The target was a (2Fe-2S)-binding protein from Actinomycetes, shown here as what may be one domain of it: MPVKVGKTKDIAPGQMQVVDVEGTTVNVANAQGHLYAFDDTCTHQGCSLARGKLDGITVTCPCHGSQFDVTSGAVLRGPATRPVRSWAVQIEREDVLVQTPDEK
The starting binder was a nanobody, with both chains numbered sequentially: QVQLQESGGGLVQPGGSLRLSCAASGSISSIIQMGWYRQDPGKGRELVALIYDDGDTYYAGSVKGRFTISRDNAKNTVYLEMSSLKPEDTAVYYCNALASDESGLSNNFWGQGTQVTVSS

In silico complex, binder last:
């Protein structure tokens, strides 16, 4: 079930917000004018990615400098080795909806 | 299906001005935001400016004060007024629109790009 997490203008380019979606901490990022959602927990040692920096489509974890591509969740630079999960983002009018990813 | 058509690109001398236009057509219920992006050869696409349906704007730092984005909602058209152009502004400029169909779901659509060249 998609969950409304805010409005498109709430998150300006280069900004990230953390929302709770059914018990999971989800990062919603505006990368160059487009919204993406992914698990906020860095896969290295669990730091919050929202406390890091977003440059273009790259988020840098504040603890040890792991980098992820926010469009896919893929690791761009270690020490992290596993991706973060991506969540589907839908826009209905101005509303941002996030959908739990499939468990597979 | 939404189609975006850019126009207004060309060759201009440093310090000159250009006006880019992008018209959206197709199955459009509403356009939430429109924007301009640019891409240098061998580099990724860079956000230049956004305009939202309520008229709010955003500008990249490199163009703030020199470029002005505007839109004509009746024509589903976005404009980029570029002034004080520099060689560094040379790029292919792409139009982007976040547009919805009758279902209310929104998707991103891209134009094919228009070349802007700033050279003496």
């Amino acid at each position: 079930m998609p969950v409304k997490v805010g409005k498109t203008k709430d998150i300006a380019p280069g900004q990230m917000q953390v929302v709770d979606v059914e018990g999971t901490t989800v990062n919603v990022a505006n990368a160059q004018g487009h919204l993406y959602a992914f698990d906020d927990t860095c896969t290295h040692q669990g730091c919050s990615l929202a406390r890091g920096k977003l440059d273009g489509i790259t988020v840098t974890c504040p603890c040890h400098g792991s980098q992820f591509d926010v469009t896919s969740g893929a690791v761009l630079r270690g020490p992290a080795t596993r991706p973060v999960r991506s969540w589907a983002v839908q826009i209905e009018r101005e509303d941002v909806l996030v959908q739990t990813p499939d468990e597979k | 299906q939404v189609q975006l058509q850019e126009s207004g690109g060309g060759l201009v001398q440093p310090g000159g001005s250009l006006r880019l236009s992008c018209a959206a057509s197709g199955s459009i219920s509403s356009i939430i935001q429109m924007g301009w992006y640019r891409q240098d050869p061998g580099k990724g696409r860079e956000l230049v400016a956004l305009i939202y349906d309520d008229g709010d704007t955003y500008y990249a730092g490199s163009v703030k004060g020199r470029f002005t984005i505007s839109r004509d909602n009746a024509k589903n058209t976005v404009y980029l007024e570029m002034s004080s152009l520099k060689p560094e502004d040379t790029a292919v400029y792409y139009c982007n629109a976040l547009a919805s169909d009758e279902s209310g779901l929104s998707n991103n659509f891209w134009g094919q790009g228009t070349q802007v060249t700033v050279s003496s």
Every structure and every binding outcome described below was computed; no measured affinity supports any of them.

The first candidate carried glutamine 33 to asparagine, in the binder's CDR1. Gln33 used its side chain to hydrogen-bond to the backbone of the target's Gly33. The variant's predicted affinity probably sank far below that of the starting design, which remained the baseline. The model gave no dependable placement for Asn33, so its contacts could not be compared. Asparagine carries the same amide on a shorter side chain, and it may not have reached as well.

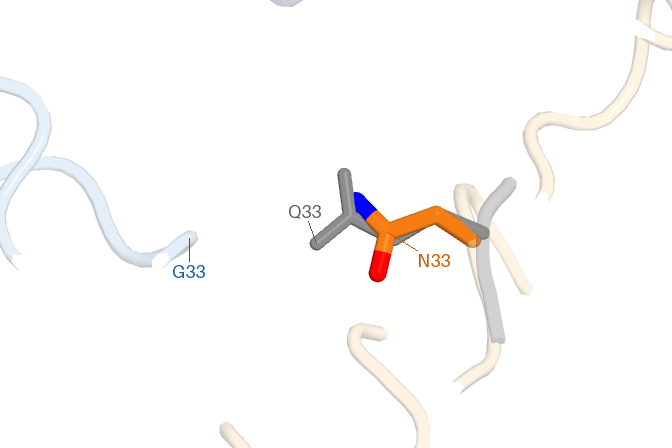
Glutamine 33 to asparagine, laid onto the earlier design's pose near target residue Gly33, with the old side chain in gray, the new one in orange and the target in blue. The close-ups each come from a single predicted structure, whose polar contacts are dashed; the description keeps to bonds found in a majority of the models.

Next came isoleucine 32 to glutamate, also in CDR1. Ile32 packed its hydrophobic side chain against the target's Arg93. Checked in silico, the substitution looked like a severe binder downgrade, and the baseline stood. The contacts of Glu32 could not be read with confidence. Arg93 might have attracted a negative charge, but its neighbor Glu94 would repel one, and the hydrophobic packing was given up; this may be why the exchange was unfavorable.

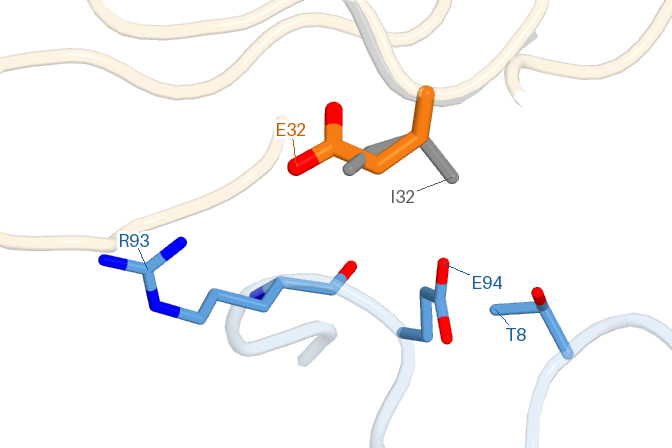
Isoleucine 32 to glutamate, laid onto the earlier design's pose, with target residues Thr8, Arg93 and Glu94.

The third candidate changed aspartate 53 to arginine in CDR2. Asp53 sat close to the target's Glu94, two negative charges near each other. The substitution was worth a look because it was predicted to impair binding to the target, and by a wide margin, so the baseline was kept. No reliable position emerged for Arg53. On charge alone, arginine should have suited Glu94 better than aspartate did, so the known contacts do not explain the result.

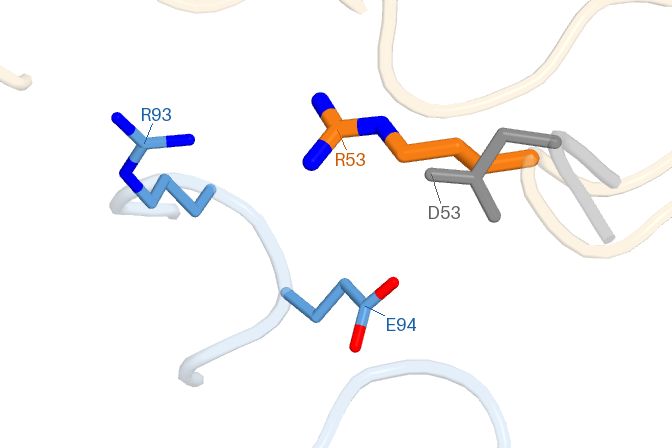
Aspartate 53 to arginine, laid onto the earlier design's pose, with target residues Arg93 and Glu94.

Tyrosine 52 to tryptophan followed, again in CDR2. Tyr52 lay against the target's Lys9, its aromatic ring next to the lysine side chain. The substitution strongly weakened predicted binding, and the baseline did not change. Where Trp52 would sit was left unresolved. Tryptophan is also aromatic, but it is larger and lacks tyrosine's hydroxyl group; either difference may have mattered.

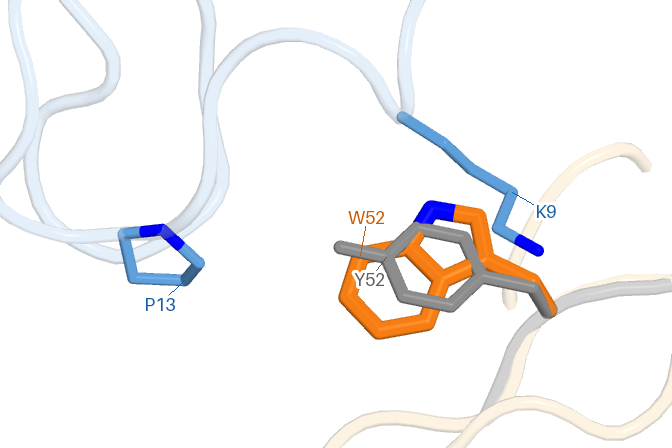
Tyrosine 52 to tryptophan, laid onto the earlier design's pose, with target residues Lys9 and Pro13.

Another CDR2 candidate carried leucine 50 to serine. Leu50 was at the margin of the interface, making only slight contact with the target's Pro13 and Gly33. The variant's predicted affinity probably fell far below the baseline, which was retained. The new contacts were too uncertain to interpret. Serine is small and polar, so the likely loss was leucine's hydrophobic bulk, which may have mattered more than its few target contacts suggested.

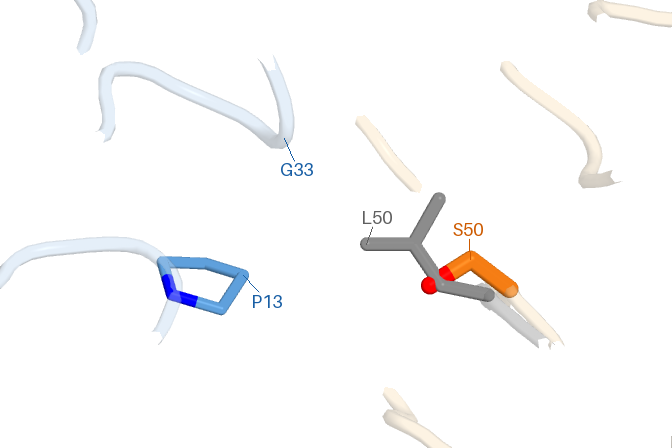
Leucine 50 to serine, laid onto the earlier design's pose, with target residues Pro13 and Gly33.

In CDR3, leucine 98 to tryptophan was tried. Leu98 packed on the target's Ile91, one hydrophobic side chain against another. Checked in silico, the variant looked like a binder downgrade, and a large one; the baseline was unchanged. The predicted arrangement around Trp98 was not trustworthy enough to list contacts. Tryptophan is hydrophobic too, so its much greater size is the likelier problem.

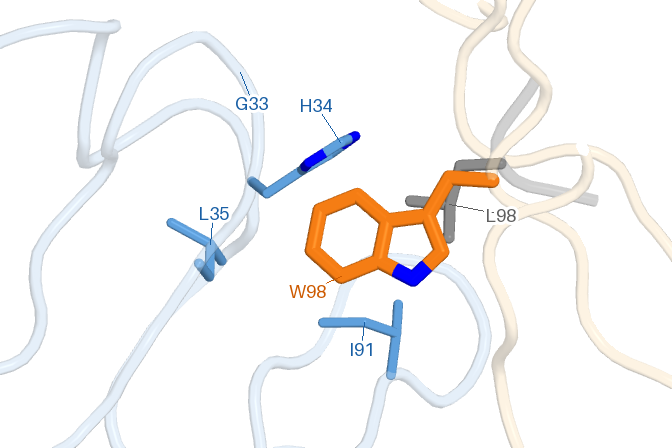
Leucine 98 to tryptophan, with target residues Gly33, His34, Leu35 and Ile91.

The next candidate exchanged aspartate 53 for glycine in CDR2, leaving no side chain or charge beside the target's Glu94. It merited attention because it was expected to impair binding to the target badly, and the baseline was not replaced. No firm contacts could be assigned to Gly53. Removing the like charge did not help in the prediction, just as reversing it had not. Aspartate may contribute something other than target contact, but the model does not show what.

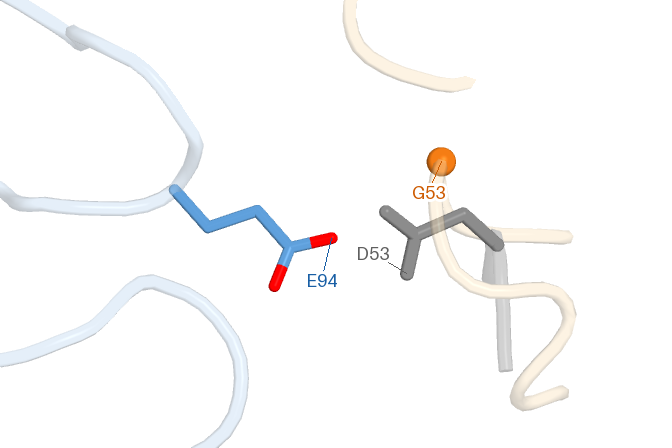
Aspartate 53 to glycine, with target residue Glu94.

Leucine 105 to isoleucine was then tested in CDR3. Leu105 packed on the target's Glu92. The substitution improved predicted binding by a clear step, and the isoleucine design became the baseline. Ile105 made only light contact with the target's Gln90, Ile91 and Glu92, less substantial packing than before. The two side chains are equally hydrophobic in broad terms and differ in where they branch. A better fit of that shape is possible, but the contacts do not account for the gain.

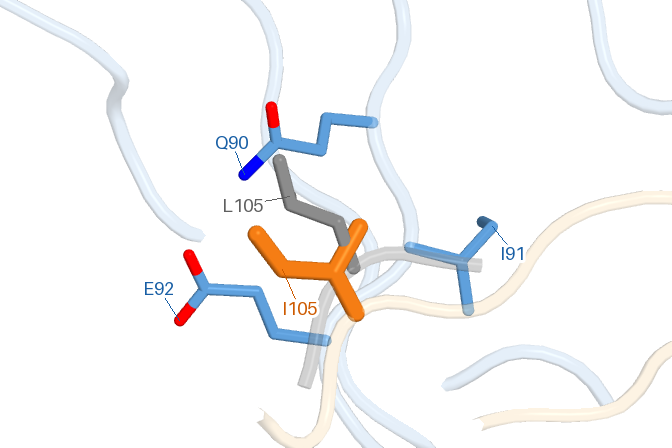
Leucine 105 to isoleucine, with target residues Gln90, Ile91 and Glu92.

On that design, asparagine 108 was changed to histidine, also in CDR3. Asn108 formed a hydrogen bond with the target's His34. The variant's predicted affinity probably rose above the baseline, by a plain margin, and it was carried forward. His108 kept the hydrogen bond and also packed on His34, while the binder's Ser106 gained a side-chain hydrogen bond to the backbone of Arg93. Histidine's aromatic ring probably offered a surface for packing that asparagine lacked.

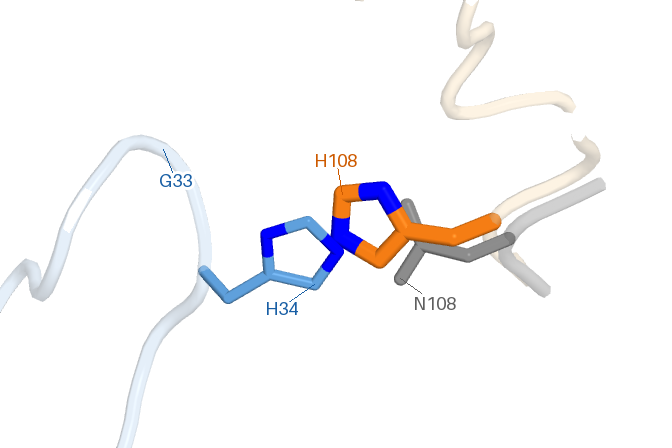
Asparagine 108 to histidine, with target residues Gly33 and His34.

The following candidate combined two substitutions, glutamine 33 to asparagine and histidine 108 to glutamine. In the baseline, Gln33 hydrogen-bonded to the backbone of the target's Gly33, and His108 both hydrogen-bonded to and packed on His34. Checked in silico, the pair looked like a drastic binder downgrade, and the baseline held. Neither new residue had a dependable set of contacts. Asparagine 33 had already been unfavorable alone, so this candidate says little about glutamine 108.

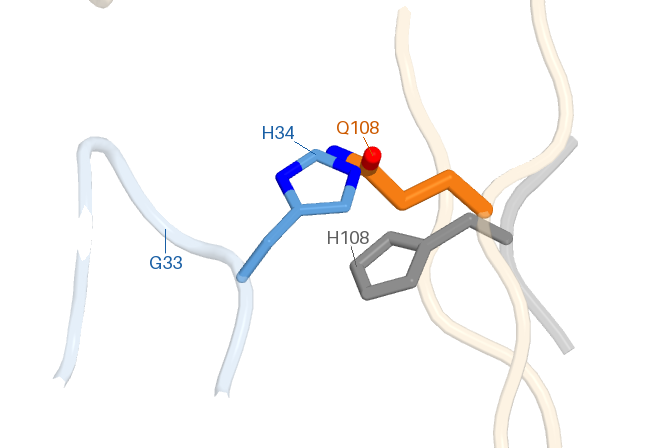
Histidine 108 to glutamine, laid onto the earlier design's pose, with target residues Gly33 and His34.

Leucine 98 to tyrosine came next, at the CDR3 position that packed on the target's Ile91. This candidate was worth noting because it was predicted to impair binding to the target severely; the baseline stayed in place. The model could not settle the contacts of Tyr98. Tyrosine, like tryptophan, is a bulky aromatic residue, and both were strongly disfavored here. That is consistent with a site that has room for leucine but not for a large ring.

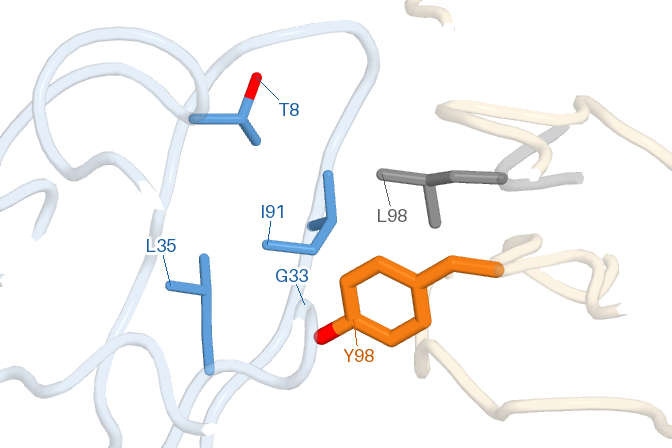
Leucine 98 to tyrosine, with target residues Thr8, Gly33, Leu35 and Ile91.

Serine 106 to aspartate was also tried in CDR3. Ser106 shared a backbone-to-backbone hydrogen bond with the target's Ile91, packed on that residue, and used its side chain to hydrogen-bond to the backbone of Arg93. The substitution weakened predicted binding plainly, and the baseline was kept. Asp106 preserved all of these contacts and added packing on Arg93, while the binder's Ile105 packed on Gln90. More contact therefore came with a poorer prediction, which the contacts do not explain.

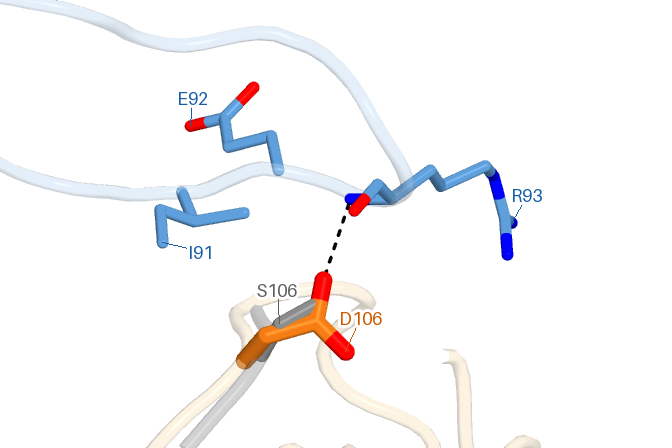
Serine 106 to aspartate, with target residues Ile91, Glu92 and Arg93.

In CDR2, tyrosine 52 to phenylalanine removed only the hydroxyl group from the ring lying against the target's Lys9. The variant's predicted affinity probably dropped far below the baseline, which was not replaced. No settled contacts were available for Phe52. Because phenylalanine and tryptophan both lack the hydroxyl and both fared badly, that group may be what counts. No hydrogen bond from it to the target was seen, so its role remains open.

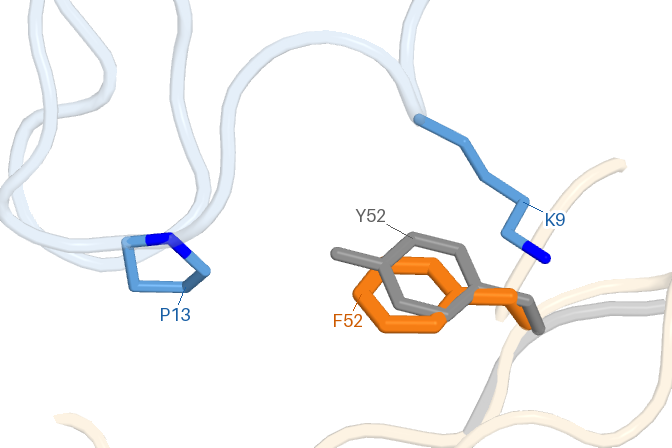
Tyrosine 52 to phenylalanine, laid onto the earlier design's pose, with target residues Lys9 and Pro13.

A double candidate joined aspartate 54 to tyrosine in CDR2 with aspartate 101 to glutamine in CDR3. Asp54 packed on the target's Lys9 and formed a salt bridge with it; Asp101 had no steady target contact. Checked in silico, the pair looked like a clear binder downgrade, and the baseline remained. Tyr54 still packed on Lys9 but could not form the salt bridge. The binder's Tyr52 and Asp56 also lost their contacts with Lys9, including the salt bridge from Asp56. Gln101 only grazed Arg93. Less negative charge around Lys9 probably contributed, although the two substitutions were not separated.

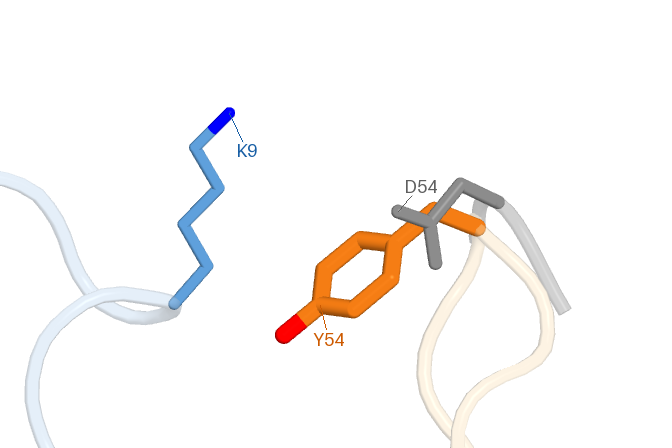
Aspartate 54 to tyrosine, with target residue Lys9.

Histidine 108 to aspartate was the next CDR3 substitution. His108 hydrogen-bonded to the target's His34 and packed on it. The candidate deserved a look because it was predicted to impair binding to the target, by a plain margin, and the baseline was unchanged. Asp108 kept the hydrogen bond but not the packing. Since aspartate has no aromatic ring, the loss of that packing is a reasonable explanation.

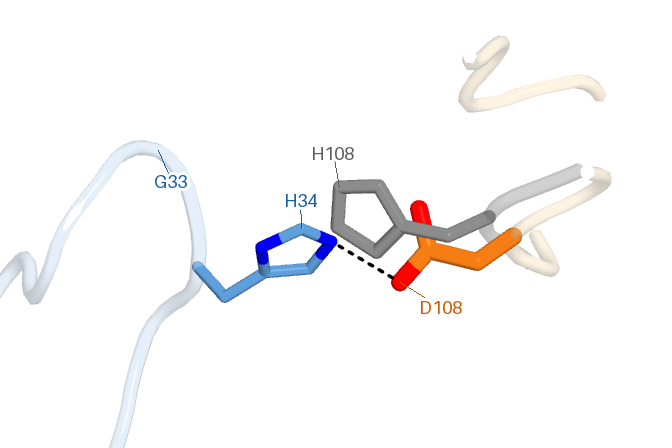
Histidine 108 to aspartate, with target residues Gly33 and His34.

Another paired candidate carried isoleucine 32 to leucine in CDR1 and aspartate 56 to glutamate in CDR2. Ile32 packed on the target's Arg93 and Glu94, while Asp56 packed on Lys9 and formed a salt bridge with it. Together the substitutions improved predicted binding plainly, and the pair entered the baseline. Leu32 packed on Glu94 alone, and Glu56 had no steady target contact. Ile105 gained packing on Gln90, but Asp54 lost its packing on Lys9 and Ser106 its hydrogen bond to the Arg93 backbone. The contacts do not clearly explain the gain, and neither substitution can be credited separately.

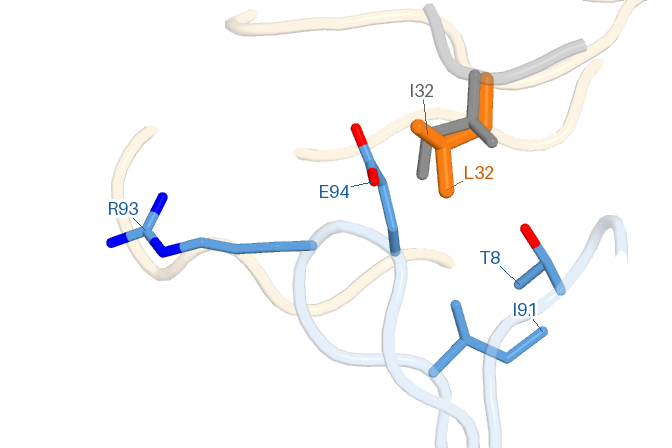
Isoleucine 32 to leucine, with target residues Thr8, Ile91, Arg93 and Glu94.

Serine 106 to phenylalanine was then examined. In this baseline, Ser106 shared the backbone hydrogen bond with the target's Ile91 and packed on the same residue. The variant's predicted affinity probably settled clearly below the baseline, which was retained. Phe106 kept both contacts and added packing on Arg93, and the binder's Tyr37 packed on Gln32. Aspartate and phenylalanine are both larger than serine, so limited space may be a common cause, though the contacts do not show it.

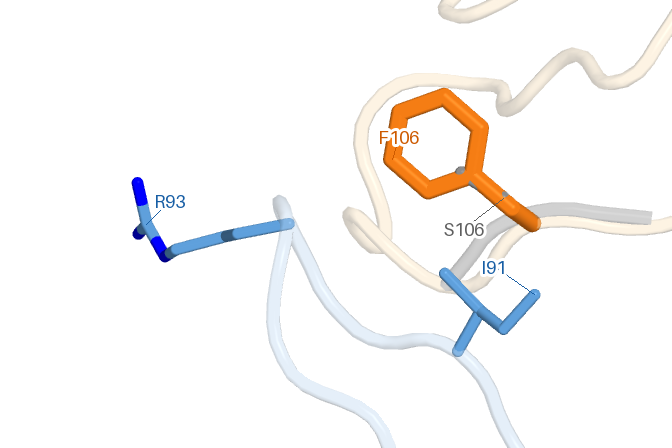
Serine 106 to phenylalanine, with target residues Ile91 and Arg93.

Tyrosine 58 to histidine altered a CDR2 residue that packed on the target's Pro13. Checked in silico, it looked like a wash, and the baseline was left as it was. His58 also packed on Pro13, and the binder's Tyr37 gained packing on Gln32. Both side chains have an aromatic ring, which may be enough for this contact with proline.

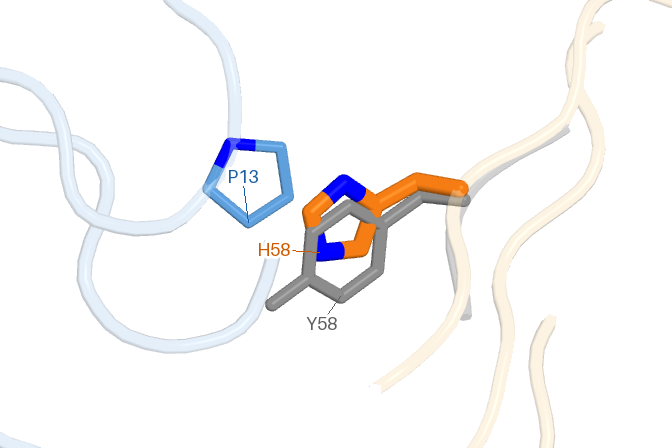
Tyrosine 58 to histidine, with target residue Pro13.

The next candidate paired leucine 50 to valine in CDR2 with asparagine 96 to leucine in CDR3. Leu50 lightly touched the target's Pro13 and Gly33, and Asn96 had only slight contact with His34. The pair was of interest because it was predicted to impair binding to the target heavily, so it was not carried forward. Neither new side chain had a reliable placement. Valine is smaller than leucine, as serine is, so lost bulk at position 50 may have contributed, but the effect of leucine 96 cannot be separated.

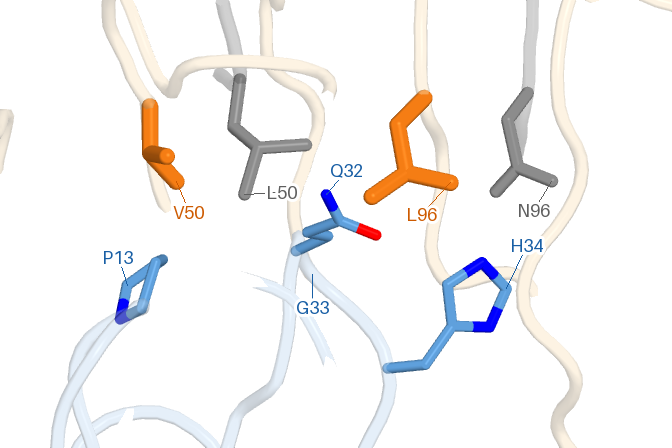
Leucine 50 to valine and asparagine 96 to leucine, with target residues Pro13, Gln32, Gly33 and His34.

The overall best was the baseline carrying leucine 32, glutamate 56, isoleucine 105 and histidine 108. It was predicted to bind far better than the starting design, with moderate confidence in its modelled interface: QVQLQESGGGLVQPGGSLRLSCAASGSISSILQMGWYRQDPGKGRELVALIYDDGETYYAGSVKGRFTISRDNAKNTVYLEMSSLKPEDTAVYYCNALASDESGISNHFWGQGTQVTVSS

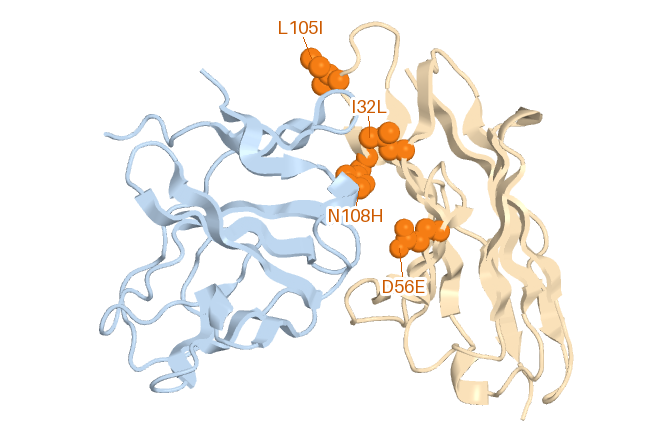
The whole final complex, with the target in pale blue, the binder in pale orange and the side chains that differ from the start as orange spheres.

For this target, the predictions favored a binder that matched several small, distinct sites. At the target's His34, position 108 did best with histidine, which could both hydrogen-bond and pack; aspartate kept only the hydrogen bond. Nearby, Gln33 was worth keeping for its side-chain bond to the Gly33 backbone, since the shorter asparagine was strongly disfavored.

Around Ile91, the predictions favored leucine at position 98 over large aromatic residues, isoleucine over leucine at 105, and small serine over aspartate or phenylalanine at 106. The added contacts at position 106 did not bring better predicted binding.

Lys9 appeared to want a tyrosine at position 52 and negative charge nearby. Asp54 supplied a salt bridge in the final model, although its replacement was tested only alongside another substitution. Glutamate at position 56 was acceptable together with leucine 32, but the separate value of each is unknown. Position 32 lay near Arg93 and Glu94, where a hydrophobic side chain was favored over glutamate.

Asp53 was best left alone despite its like charge near Glu94, for reasons the contacts do not reveal. Leu50 was also best retained, while position 58 accepted either tyrosine or histidine against Pro13. The framework residues Tyr37, Leu47 and Trp110 contacted the target in the final model but were never varied, so their preferences remain untested. Overall, the predictions warned against shortening Gln33, enlarging Leu98 and judging a substitution by its number of contacts alone.